Side-chain swaps in a minibinder against a Chloroflexota protein

The target is a DNA primase/nucleoside triphosphatase C-terminal domain-containing protein from Chloroflexota.

Target sequence: MSTIEERRFSHALTRFLEQECVRGAQYSIADEQLFLRFRAFWKQASEGCEHPALLGQFRVGLAQRGFQAVPDGKKPLWIGLTLRGQKHKSQREKKSSSHIQQA

Starting binder sequence: LERDFRRANRLVRQIAKADGKMARRIVLELALTLQRAARALGDKRNLKKAKRIHREAKTAPPYMMFSYFSQLVAILNQQEKAAQ

All structures and binding outcomes described here are predicted by computation rather than measured.

The first trial swaps V to T at position 12 and I to F at position 15, both in the binder's first helix, and the variant is predicted to bind more tightly than the start. V12 lay against target V60, whereas T12 meets target Q64. F15 rests on V60, which I15 only grazed, so the larger ring may cover this nonpolar spot better. Binder F69 also gains target A63, while binder S70 loses a backbone hydrogen bond to target Q68. The variant becomes the parent, the best design so far, on which new swaps are made and judged.

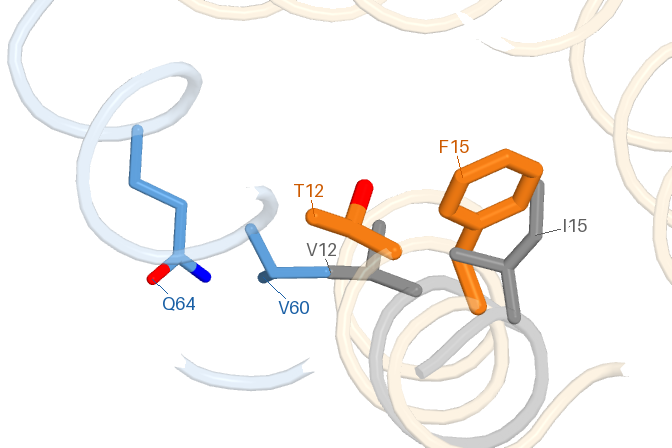
V to T at position 12 and I to F at position 15 near target V60 and Q64, with old side chains gray, new ones orange and target residues blue. In every panel, a dashed line is a polar contact in that particular model; some don't hold up in repeat predictions, and the text doesn't count them.

Trial 2 swaps K to R at position 17 and F to I at position 69, and is predicted to bind worse. R17 only brushes target A53, where K17 packed. In the fourth helix, I69 loses the ring's contacts with target V60 and A63, perhaps for lack of reach. Although binder S70 regains its backbone bond, the parent stays.

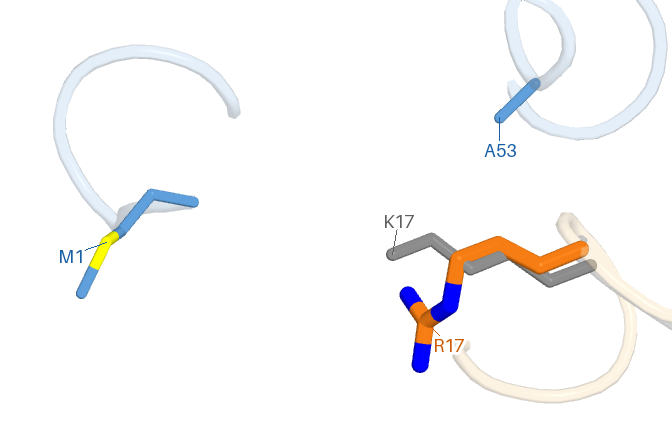
K to R at position 17, with target M1 and A53.

In trial 3, S to T at position 67 and N to E at position 77 are predicted to be very damaging. In the parent, these fourth-helix residues hydrogen-bond to the backbone of target A69 and Q64, respectively. Glutamate cannot donate a hydrogen bond as asparagine can, which may matter, but the variant has no reliable placement from which to judge.

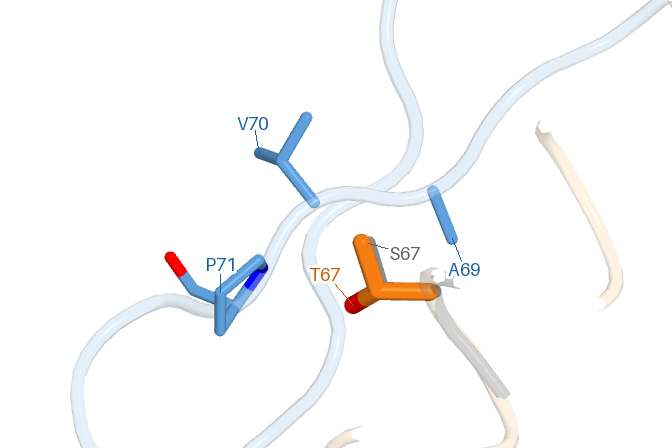
S to T at position 67, overlaid on the parent's pose beside target A69, V70 and P71.

Trial 4 pairs A to G at position 16 with Q to N at position 71, and is predicted to bind much more weakly. Binder A16 sat against target G56 and Q57; glycine only skims G56 and V60, and binder F15 loses its packing on V60. Removing the methyl group plausibly loosens both the fit and the helix. Position 71 hardly reaches target Q68 either way.

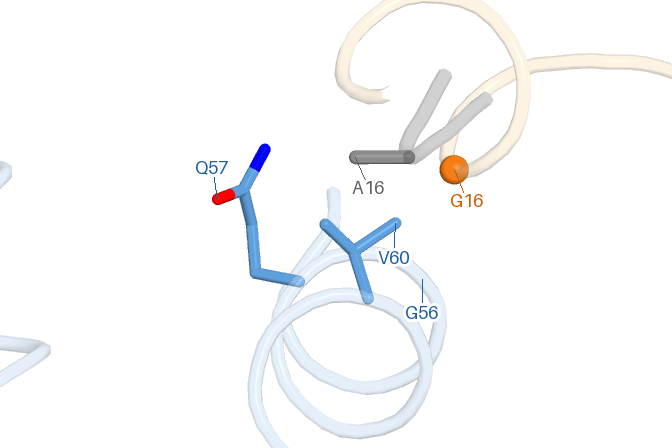
A to G at position 16, with target G56, Q57 and V60.

Trial 5 swaps F to I at position 69, S to V at position 70 and V to A at position 73. It is predicted to bind far worse, and cannot be placed with confidence. Valine lacks the hydroxyl with which binder S70 bonds to the backbone of target A69, and the other swaps shrink side chains that cover target V60, A63 and Q64. Any of these could contribute.

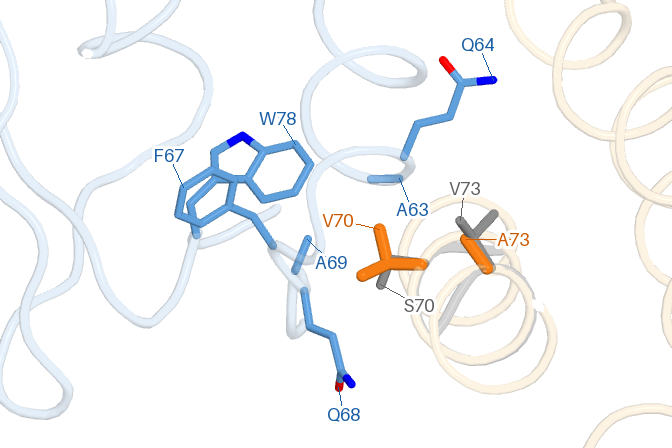
S to V at position 70 and V to A at position 73, overlaid on the parent's pose near target A63, Q64, Q68 and A69.

F to W at position 66 and Q to R at position 71, in trial 6, are predicted to be damaging. Binder F66 lay among target R59, A69, P76 and W78. Tryptophan keeps only R59 and adds V60, suggesting that it is too bulky for the same recess. R71, like the glutamine before it, scarcely meets target Q68.

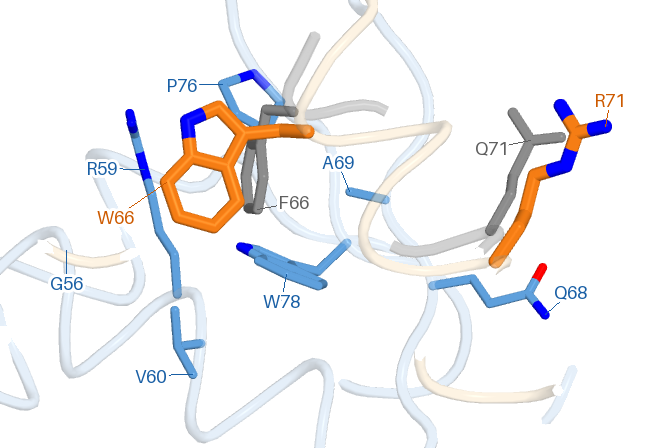
F to W at position 66 and Q to R at position 71, with target R59, V60, Q68, P76 and W78.

Trial 7 combines F to I at position 66, S to W at position 67 and A to T at position 74, and is predicted to bind better. I66 retains target R59 and P76 but loses A69 and W78. W67 trades a hydrogen bond for packing along the target strand at A69, V70 and P71. T74 brings a hydroxyl that bonds to target Q68, where alanine only packed. The contributions cannot be separated here, and all three swaps enter the parent.

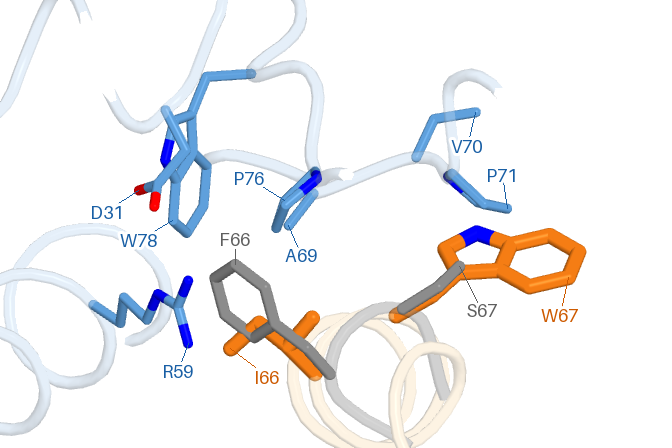
F to I at position 66 and S to W at position 67, with target R59, A69, V70, P71 and P76.

With R to V at position 13, F to Y at position 15 and Y to H at position 63, trial 8 is predicted to bind more weakly. V13 loses a faint contact with target E6, while Y15 and H63 still meet target V60 and K74, respectively. Binder A16 loses a contact it has with V60 in this parent, but these small shifts single out no cause.

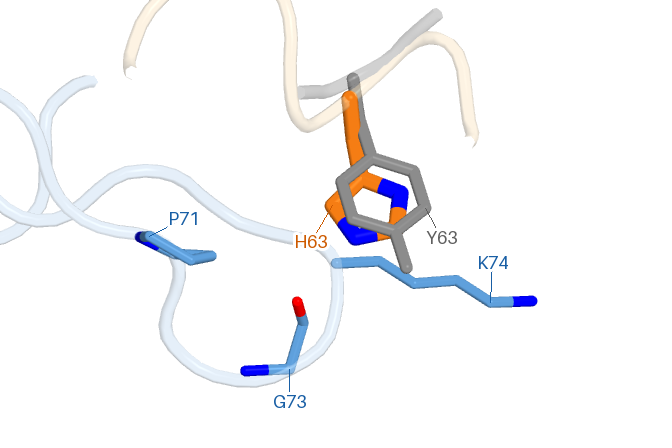
Y to H at position 63, with target P71, G73 and K74.

Trial 9 swaps F to Y at position 15 and S to Q at position 70, a pair predicted to be severely damaging. Y15 keeps target V60. The parent's S70 hydrogen-bonds to target Q68 and the backbone of A69, whereas Q70 merely leans on target A63 and Q68. Binder N77 also loses its bond to target Q64. Glutamine is probably too long for this close polar fit.

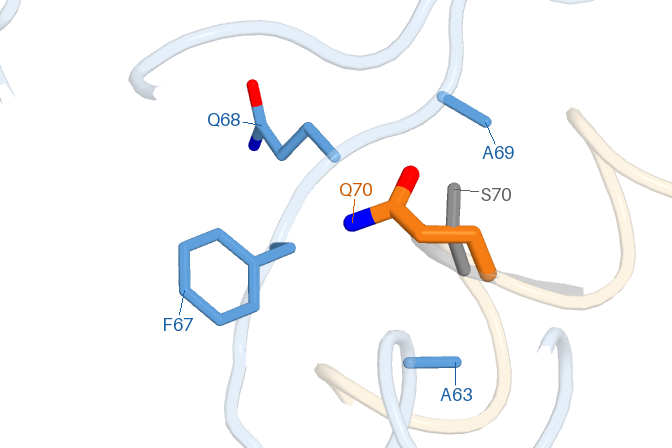
S to Q at position 70, with target A63, F67, Q68 and A69.

Trial 10 makes I to M at position 66, W to L at position 67 and Q to T at position 71, and is predicted to bind worse. M66 keeps target R59 but exchanges P76 for W78. L67 holds the strand contacts and adds target P76, T71 has no lasting contact, and binder M64 slips off target P71. The rearranged packing may be less snug.

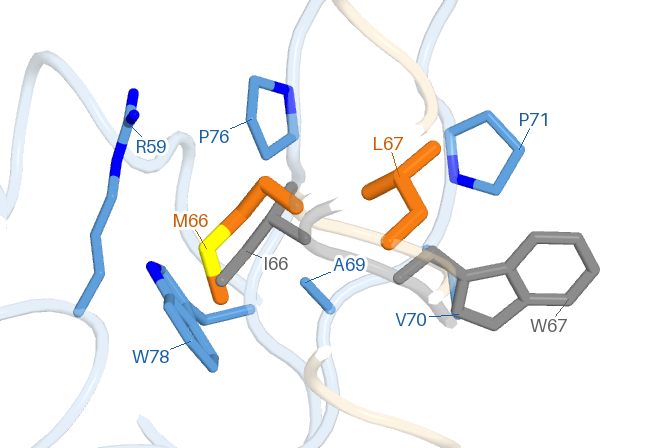
W to L at position 67 and I to M at position 66, with target R59, P71, P76 and W78.

In trial 11, Y to F at position 63, W to T at position 67 and N to Q at position 77 are predicted to be tolerated, with no clear gain, so the parent stays. F63 keeps target K74 and adds P71. T67 loses target V70 but hydrogen-bonds to the backbone of A69, and Q77 preserves the bond to the backbone of target Q64. Tolerance of threonine here points toward E77 as the trouble in trial 3, though the parents differ.

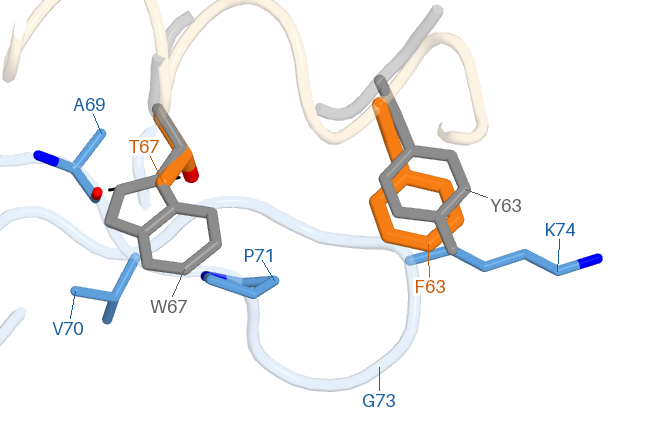
W to T at position 67 and Y to F at position 63, with target A69, V70, P71 and K74.

Trial 12, I to S at position 66 with W to R at position 67, is predicted to bind much more weakly. No dependable bound structure emerges. Serine offers little to replace isoleucine's packing against target R59 and P76, and arginine would bring a charge to the nonpolar target residues A69, V70 and P71. Either could explain the loss.

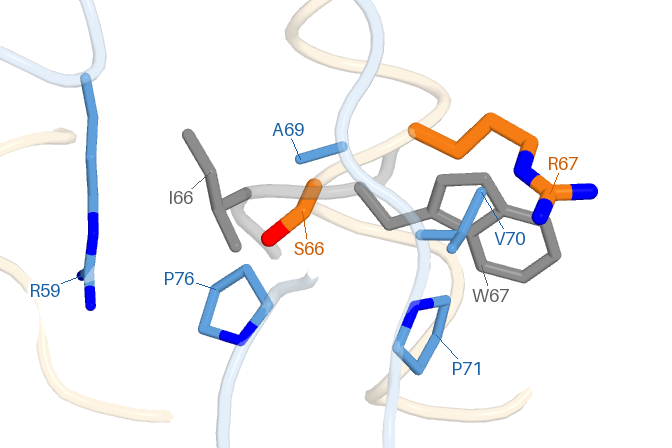
W to R at position 67 and I to S at position 66, with target R59, A69, V70, P71 and P76.

I to L at position 66 and S to T at position 70, in trial 13, are predicted to be advantageous. L66 adds target A69 to R59 and P76. T70 keeps serine's hydrogen bonds and, with an extra methyl group, also reaches target A63 and W78. Binder Y63 gains target P71, while binder A16 loses target V60. The pair seems to fill space without sacrificing polar contacts, and both swaps pass into the parent.

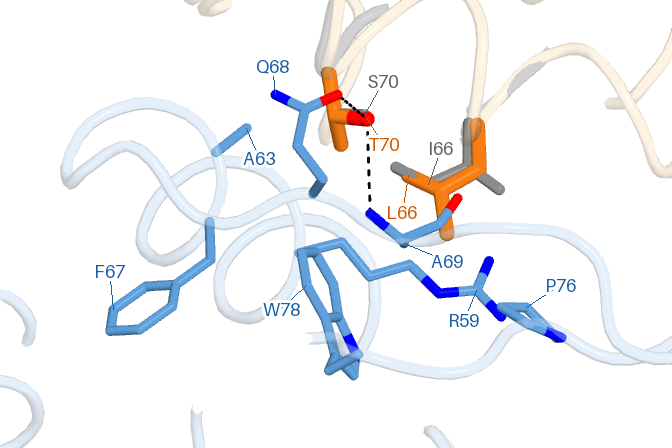
S to T at position 70 and I to L at position 66, with target R59, A63, Q68, A69, P76 and W78.

Trial 14 swaps W to S at position 67 and T to A at position 74, and is predicted to bind about as well as the parent, which is kept. S67 replaces strand packing with a hydrogen bond to the backbone of target A69, and A74 gives up the bond to target Q68. Neither W67 nor T74 appears essential in this setting.

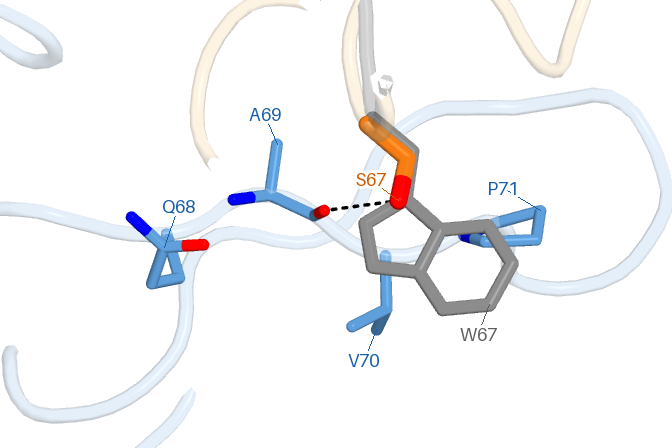
W to S at position 67, with target Q68, A69, V70 and P71.

Trial 15 returns F to I at position 15 and L to F at position 66, and is predicted to bind far worse. I15 again only grazes target V60, while F66 keeps leucine's contacts and adds target W78. Lost cover on V60 is the more visible explanation, although the ring at 66 might also fit less comfortably.

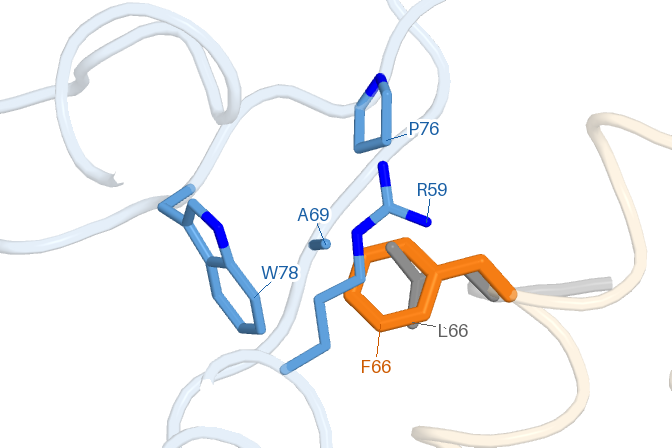
L to F at position 66, with target R59, A69, P76 and W78.

T to V at position 12 and W to S at position 67 leave predicted binding about unchanged in trial 16, and neither is kept. V12 meets target Q64 as threonine did, and S67 again bonds to the backbone of target A69. The hydroxyl at 12 looks dispensable, which suggests that F15 mattered more in the first trial.

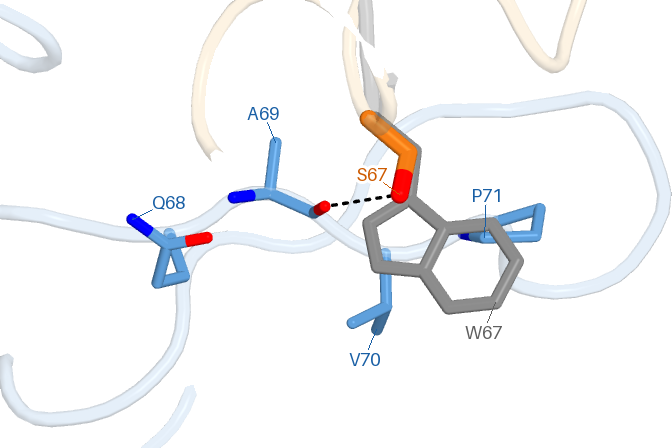
W to S at position 67, beside target Q68 through P71.

In trial 17, T to S at position 12 and F to R at position 69 are predicted to be highly damaging, and the binder's placement becomes uncertain. Serine trims a side chain that touched target Q64. Probably more costly, arginine puts a charge where a ring covered the nonpolar target residues V60 and A63.

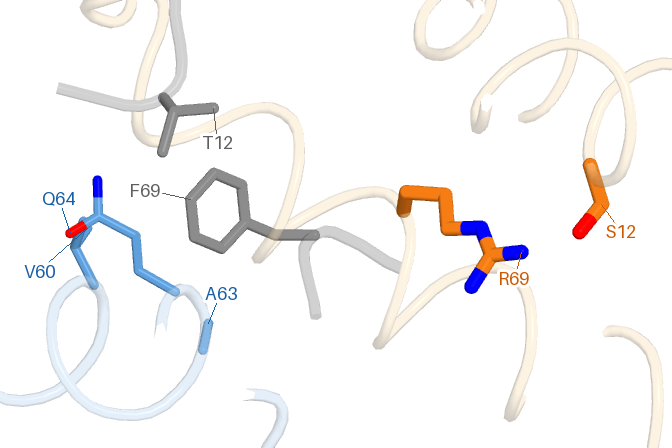
F to R at position 69 and T to S at position 12, with target V60, A63 and Q64.

Trial 18 swaps M to V at position 64, F to S at position 69 and T to F at position 70. It is predicted to bind far more weakly, with no trustworthy pose. Judging from the parent, V64 may fall short of target P71, S69 would uncover target V60 and A63, and F70 would force a ring into a site suited to a small hydroxyl side chain.

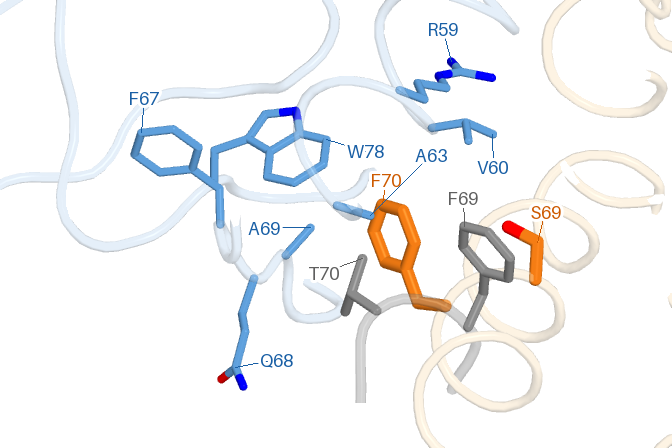
T to F at position 70 and F to S at position 69, with target V60, A63, Q68, A69 and W78.

Trial 19 makes M to R at position 22, W to S at position 67 and T to A at position 74, which are predicted to be tolerated without displacing the parent. As in trial 14, S67 bonds to target A69 and A74 loses the bond to target Q68. The only addition, in the binder's second helix, has no stable target contact before or after and appears neutral.

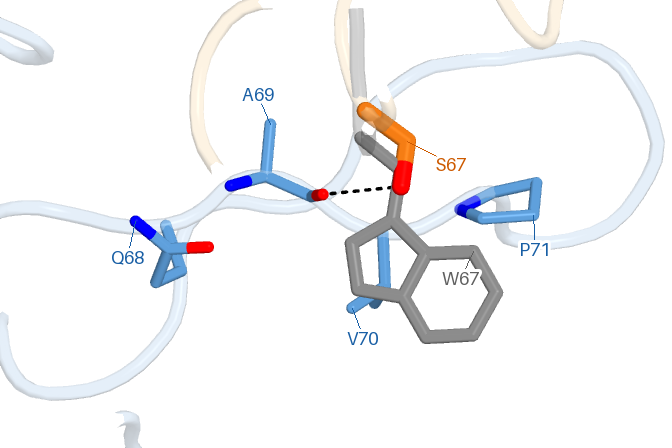
W to S at position 67, near target Q68, A69, V70 and P71.

The best design overall comes from trial 13 and is predicted to bind far more tightly than the start, with a confidently modelled interface. It differs from the start in carrying T12, F15, L66, W67, T70 and T74.

Final binder sequence: LERDFRRANRLTRQFAKADGKMARRIVLELALTLQRAARALGDKRNLKKAKRIHREAKTAPPYMMLWYFTQLVTILNQQEKAAQ

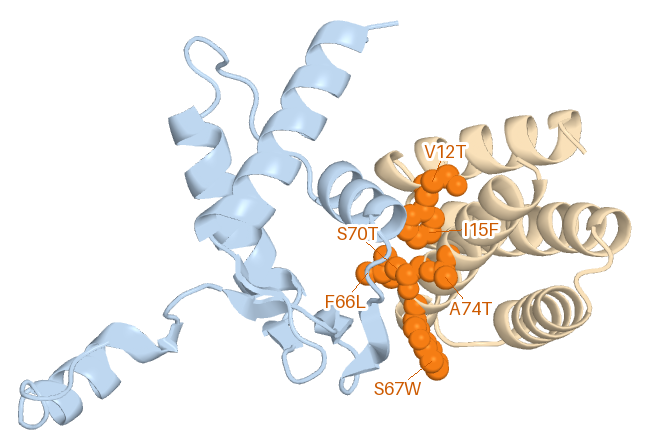
The final complex, with the target pale blue, the binder pale orange and side chains that differ from the start as orange spheres.

The predictions favor a binder that covers the target helix around V60 and A63 with nonpolar side chains and hydrogen-bonds to the target at Q64, Q68 and A69. Because swaps came in groups, preferences at single positions are inferences. On the binder, they point to phenylalanine at 15 and 69, flanked by alanine at 16 and valine at 73, and to a medium aliphatic residue, particularly leucine, at 66 against target R59 and P76. Binder position 70 suits a small hydroxyl side chain, with threonine adding packing, and 77 suits an amide that can bond to the target backbone.

There is more freedom at binder position 67, where tryptophan's packing and a hydrogen bond from serine or threonine serve about equally, and modest swaps at 12 and 74 appear tolerated. The predictions disfavor designs with glycine at 16, tyrosine or isoleucine at 15, serine or tryptophan at 66, a charge at 67 or 77, no ring at 69, or a side chain at 70 that is bulky or lacks its hydroxyl.